# Substitutions at the interface between a minibinder and ATG12

## The starting design and its pose

The starting design was a 79-residue minibinder modelled against the metazoan ubiquitin-like protein ATG12. All structures and binding changes described here were computed rather than measured.

Target sequence: MSLSTEHNSATNSEQENQPDKVILLLKAAGNAPVMKKMKWSVSRKQKIHWVVDFIRKYISCAPSESLFLYVNQCFAPAMDAEIGSLYDCFSVEGKLILHYCKTQAWG

Starting binder sequence: GLGAEAELFNRALAKMSDAQMDRYQDYIWDFIDALIQADKTGDERAAARRMLRILERMRNAGAKSEELRIIYERLKRLQ

Structure prediction before any mutation:
Amino acid sequence: MSLSTEHNSATNSEQENQPDKVILLLKAAGNAPVMKKMKWSVSRKQKIHWVVDFIRKYISCAPSESLFLYVNQCFAPAMDAEIGSLYDCFSVEGKLILHYCKTQAWG
Amino acid sequence: GLGAEAELFNRALAKMSDAQMDRYQDYIWDFIDALIQADKTGDERAAARRMLRILERMRNAGAKSEELRIIYERLKRLQ
Repeated sequence: MSLSTEHNSATNSEQENQPDKVILLLKAAGNAPVMKKMKWSVSRKQKIHWVVDFIRKYISCAPSESLFLYVNQCFAPAMDAEIGSLYDCFSVEGKLILHYCKTQAWG
Repeated sequence: GLGAEAELFNRALAKMSDAQMDRYQDYIWDFIDALIQADKTGDERAAARRMLRILERMRNAGAKSEELRIIYERLKRLQ
């Protein structure tokens, strides 16, 4: 176990630490409610279905309502896709932008 | 389940300023994750223990509200 992680690893880890945690930018599309806080630092191991569940809990989505999630308003990622993989492929300026909406195929 | 606790937590968030939301973001994420994990596993006692630790850390960091206090008391009774 490294006892020096807090001082030097944090600095070095910021240069190489994007693999451990990544920044999500969760943007409302269509008629979905805008979140008070849109930018979240999350584990690379997090799955898309967890992010959907997180958004649903945060915006108090009714159980009967659908929530749709899109990478850059372009495509719906697989529910079992890891955030880290999507980040590596599709991040922009250090953020993975995910749009959420209550109606399918609209931004 | 933990539906009452989730509702109270959302009320607490609604009362927070933007600065408070930013300051407490990691605690907020962790608390909501604990609710999600309880739904998936059914292990509400484990989720309650985790949420109690989160609430204690939030309180120590300056987050106080009637809703958070009520959640804490309710979760303690589950232990």

Binder helix 2 lay across target strand residues W40 and V42 and a target helix bearing W50, D53, F54, K57 and Y58. Binder M21, Q25, I28, W29, I32 and I36 supplied much of the packing, while binder D22 and D39 formed salt bridges with target K37 and K57, respectively. Binder helix 1 and the following loop added hydrogen bonds.

Each round made substitutions in the parent sequence, meaning the best binder design up to that point.

## The loop and the middle of helix 2

In round 1, M16S had essentially no predicted effect on binding. This loop residue hydrogen-bonded to target K36 through the backbone, and the bond persisted with serine, suggesting that the methionine side chain contributed little. The parent sequence was unchanged.

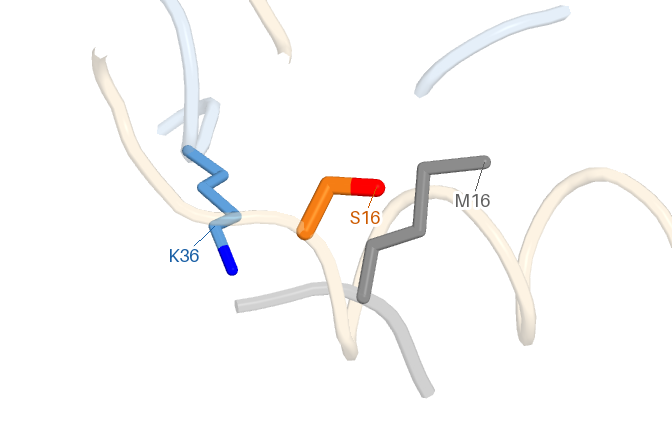
M16S near target K36, with the old side chain in gray, the new one in orange and the target residue in blue. The close-ups each come from a single predicted structure, whose polar contacts are dashed; the text counts only contacts that most of the models share.

In round 2, I28V was predicted to reduce affinity and was dropped. Both side chains rested against target W40, but valine is one carbon smaller and probably covered the indole ring less fully. New contacts between binder N10 and target Y58 did not compensate.

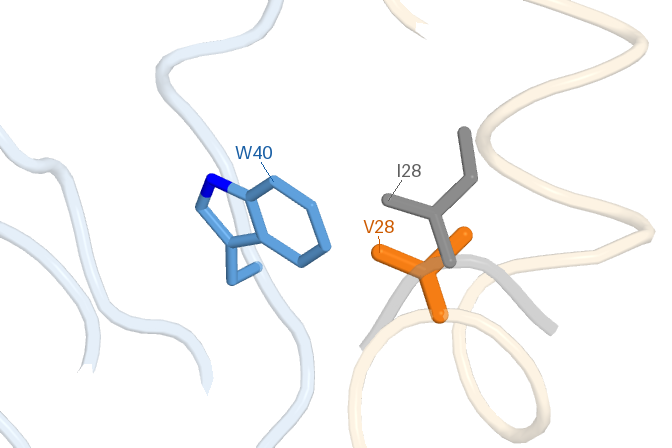
I28V beside target W40.

The Q25R variant of round 3 was expected to bind far less tightly than the parent sequence. Glutamine had lain against target K37 and W40, whereas the variant could not be placed reliably. A longer, positive side chain may be a poor match for this lysine-rich surface, and glutamine stayed.

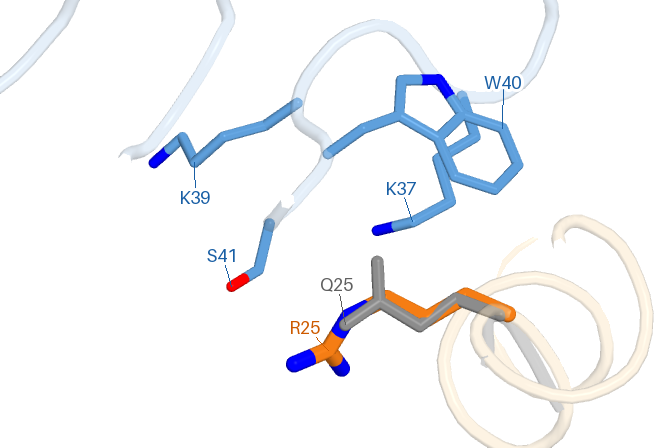
Q25R laid onto the earlier design's pose, with target K37, K39, W40 and S41.

In round 4, the predicted effect of I32Y on binding was favorable. Tyrosine preserved the isoleucine's packing with target F54 and K57 and also reached target Y58. Its broad ring plausibly fitted this aromatic patch better, and the variant became the parent sequence.

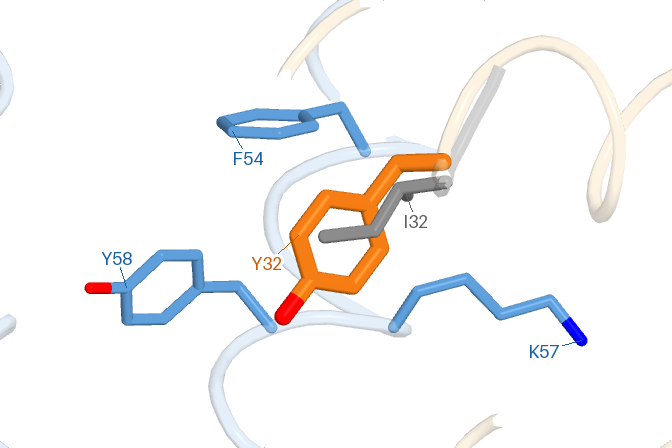
I32Y with target F54, K57 and Y58.

## Charged and nonpolar positions along helix 2

Round 5 paired D26E with I36L, a combination computed to lower affinity. Glutamate maintained the salt bridge to target K21, and leucine added target K57 to the existing contacts with target W50, D53 and F54. These contacts did not explain the decline, and neither substitution was kept.

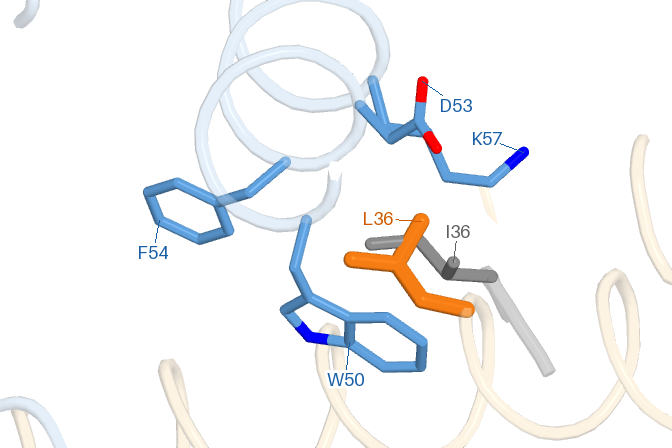
I36L with target W50, D53, F54 and K57.

The round 6 variant, carrying W29D and K40L, was modelled as binding much more weakly and was discarded. Tryptophan had spanned target W40, V42, Q46 and F54, of which aspartate reached only W40. At binder position 40, leucine lost the lysine's packing with target W50 and its salt bridge to target D53. Either loss, or the cost of placing a charge against nonpolar residues, could have been responsible.

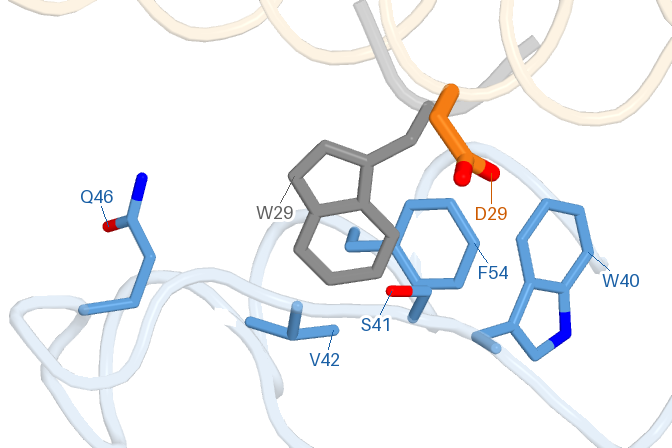
W29D with target W40, S41, V42, Q46 and F54.

## The loop and the aromatic patch

In round 7, the computed effect of M16Y was negligible, and methionine remained. The backbone hydrogen bond to target K36 again survived. Similar results with serine, methionine and tyrosine suggested that side-chain size mattered little in this part of the loop.

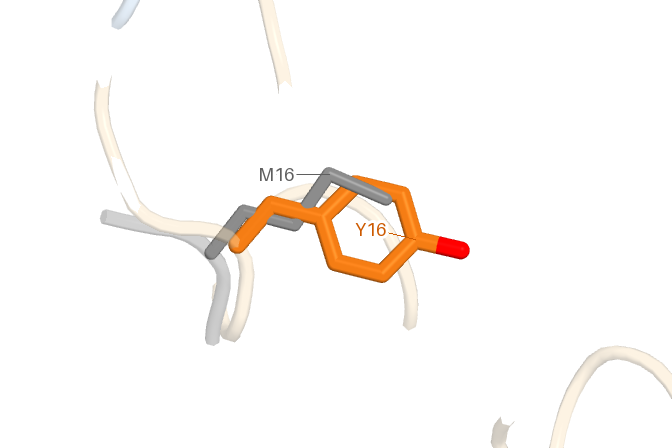
M16Y, with no target residue close enough to be drawn.

In round 8, Y32L was predicted to reduce affinity sharply. Leucine still met target F54 but no longer reached target K57 or Y58. Nonpolar character alone thus seemed insufficient without the reach of the ring, and tyrosine was retained.

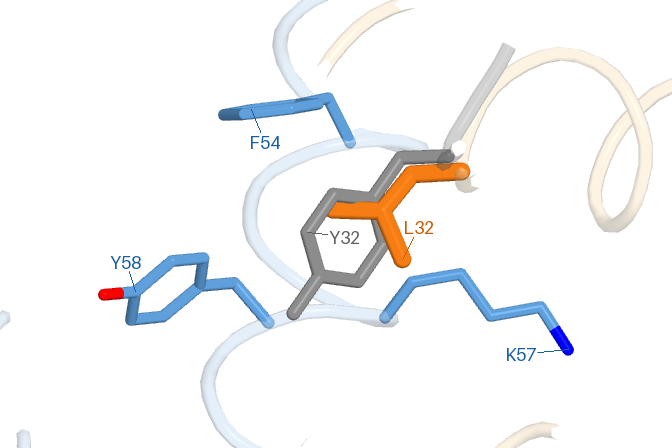
Y32L with target F54, K57 and Y58.

## The N-terminal half of helix 2

The M21V variant of round 9 was expected to bind less tightly and was set aside. Valine kept the contact with target K37 and added target W40, but binder Q25 lost its packing against target K37. The short, branched side chain may have accommodated that lysine less well than flexible methionine.

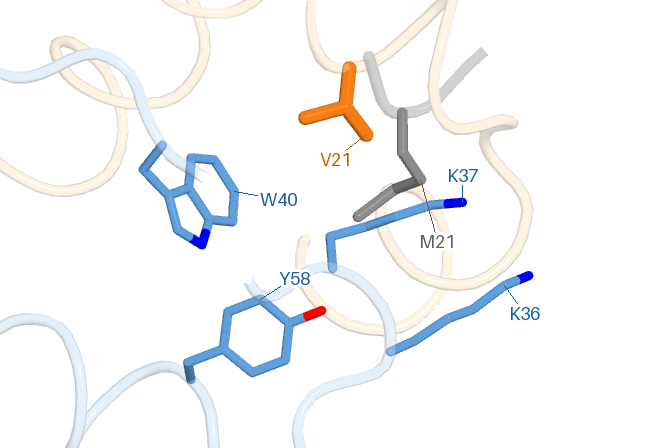
M21V with target K36, K37, W40 and Y58.

In round 10, D22A had an unfavorable predicted effect on binding. Aspartate had formed a salt bridge with target K37, which alanine only grazed. Loss of the charge pair was the likely cause, and aspartate stayed.

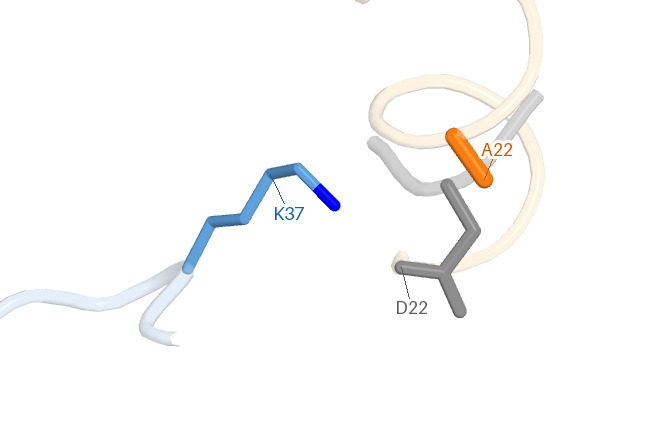
D22A beside target K37.

In round 11, D30G was computed to be neutral for affinity and was not adopted. Neither residue made a lasting contact with the target. Glycine generally destabilizes helices, but no clear penalty appeared here.

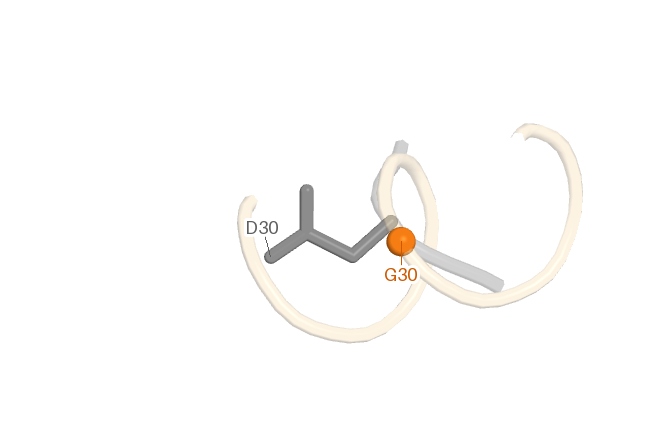
D30G, with no target residue near enough to be shown.

Round 12 tested Q25R in the parent sequence containing Y32, and the variant was predicted to bind less tightly. Glutamine had packed against target K37, W40 and S41 and hydrogen-bonded to the backbone of that serine. Arginine still touched target S41 but sat near the positive charge of target K21.

The pose shifted, breaking the hydrogen bond from binder M16 to target K36 and the salt bridge from binder D22 to target K37. New contacts from binder N10, M21 and W29 did not make up the difference. Charge repulsion was a plausible explanation for both arginine results, and glutamine was kept.

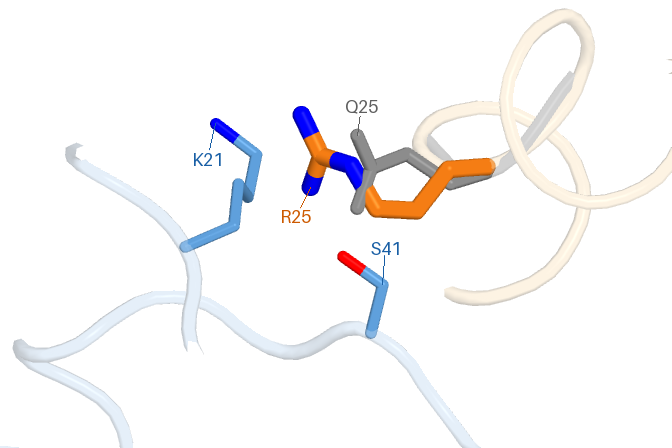
Q25R with target K21 and S41, with the old binder laid onto the new pose.

## Helix 1 and the C-terminal end of helix 2

In round 13, L13E and K40R together had a favorable predicted effect, and both entered the parent sequence. Glutamate lay against target Y58 as leucine had. Arginine preserved the lysine's contact with target W50 and salt bridge to target D53, and added hydrogen bonds to the side chain and backbone of target H49. Binder N10 meanwhile lost its hydrogen bonds to target K57 and S60. The ability of arginine's guanidinium group to engage several partners may explain the gain, although neither substitution was tested alone.

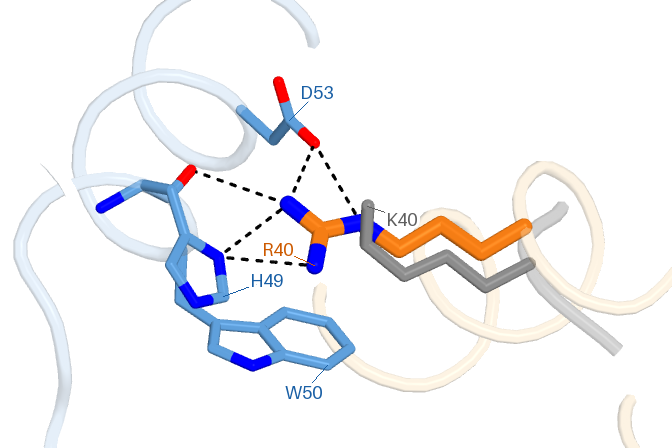
K40R with target H49, W50 and D53.

## The nonpolar face of helix 2

In round 14, I28Q was predicted to lower affinity greatly and was rejected. Glutamine still touched target W40, but binder E13 lost contact with target Y58. Together with the valine result, this suggested that the indole was better covered by a side chain both nonpolar and large enough.

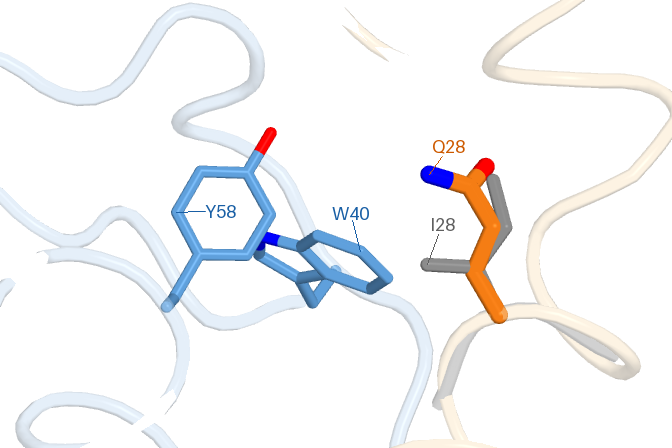
I28Q with target W40 and Y58.

The round 15 variant, combining W29R and L35W, was expected to bind far more weakly and was not kept. Binder W29 had covered target W40, V42, Q46 and F54, while binder L35 only brushed target K57. No dependable pose emerged for the variant, so charge at position 29 and crowding at position 35 both remained possible causes.

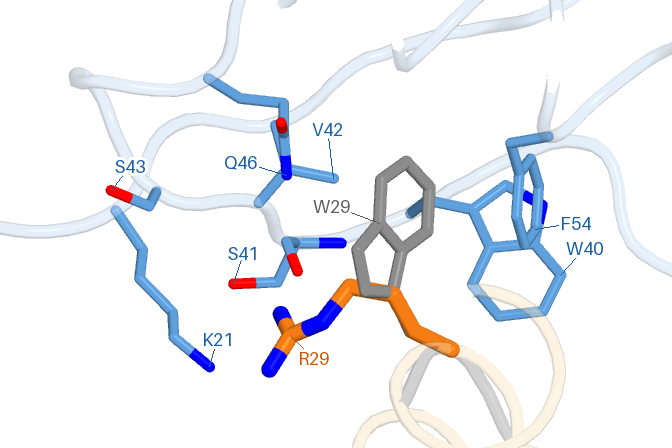
W29R laid onto the earlier design's pose, with target K21, W40, S41, V42, S43, Q46 and F54.

In round 16, the modelled effect of W29L on binding was favorable, and it was carried forward. Leucine kept contact with target W40 and F54 while giving up target V42 and Q46. Binder L35 now packed against target K57, although binder Q25 and R40 lost their packing with target S41 and W50, respectively. A smaller nonpolar residue may have let the helix seat better, but the contacts alone did not establish this.

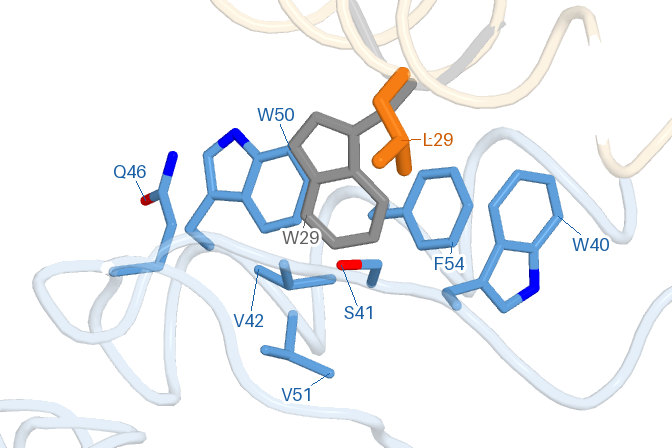
W29L with target W40, S41, V42, Q46, W50, V51 and F54.

In round 17, I36K was computed to reduce affinity severely. Isoleucine had nestled among target W50, D53 and F54, and the lysine variant could not be positioned with confidence. Burying a charge between aromatic rings probably cost more than pairing with target D53 could return, and isoleucine remained.

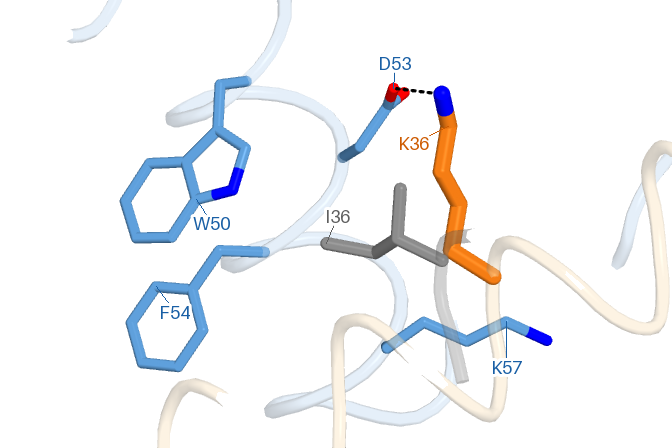
I36K with target W50, D53, F54 and K57.

## Helix 1 beside target Y58

The round 18 variant, with N10W and E13W, was predicted to bind less tightly than the parent sequence. Both tryptophans leaned on target Y58, as binder E13 had, and binder A14 gained a backbone hydrogen bond to target K36. However, the hydrogen bond from binder N10 to the backbone of target Y58 disappeared. That loss or the added bulk may have outweighed the new contacts, and neither substitution was retained.

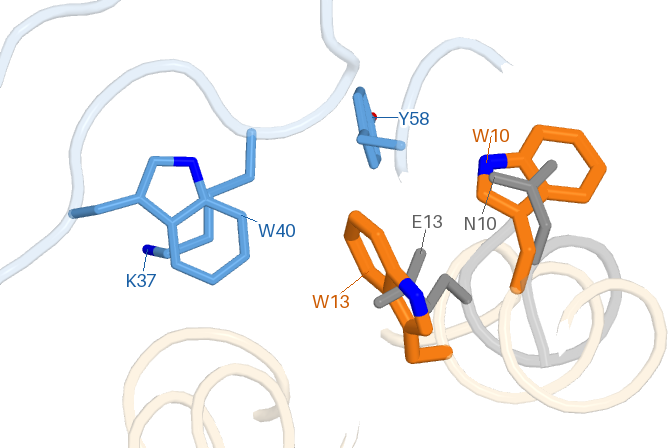
N10W and E13W with target K37, W40 and Y58.

## The interface as a whole

The best design in the series came from round 16 and carried L13E, W29L, I32Y and K40R. Its predicted binding was far better than that of the starting design, and its interface was modelled with confidence.

Final binder sequence: GLGAEAELFNRAEAKMSDAQMDRYQDYILDFYDALIQADRTGDERAAARRMLRILERMRNAGAKSEELRIIYERLKRLQ

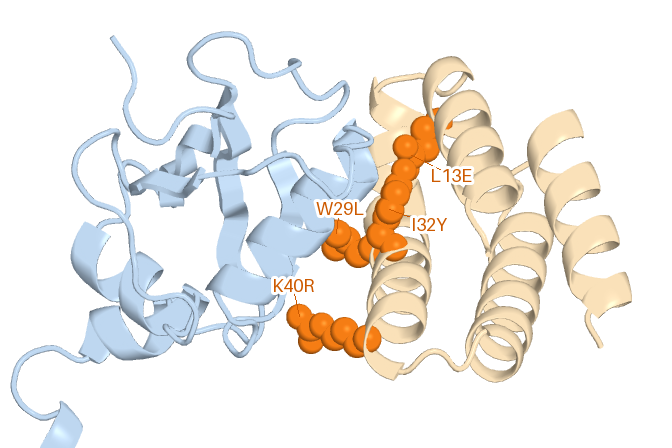
The final complex, with the target in pale blue, the binder in pale orange and side chains that differ from the start as orange spheres.

The predictions favored a helix presenting a largely nonpolar face to the target's aromatic residues. On the binder, this meant isoleucine at 28 against target W40, leucine at 29 against target W40 and F54, tyrosine at 32 across target F54, K57 and Y58, and isoleucine at 36 against target W50 and F54. Flexible methionine at 21 and neutral glutamine at 25 were preferred beside target K37.

Complementary charges surrounded this face. Binder D22, D26 and D39 paired with target K37, K21 and K57, respectively, and binder R40, favored in combination with E13, engaged target H49 and D53. Binder positions 16 and 30 tolerated the substitutions tried.

The predictions argued against positive charge at binder positions 25 and 36, smaller side chains at 21, 28 and 32, a polar residue at 28, and removal of the acid at 22. Charge at 29 and tryptophans at 10 and 13 also appeared best avoided, although that evidence came only from paired substitutions.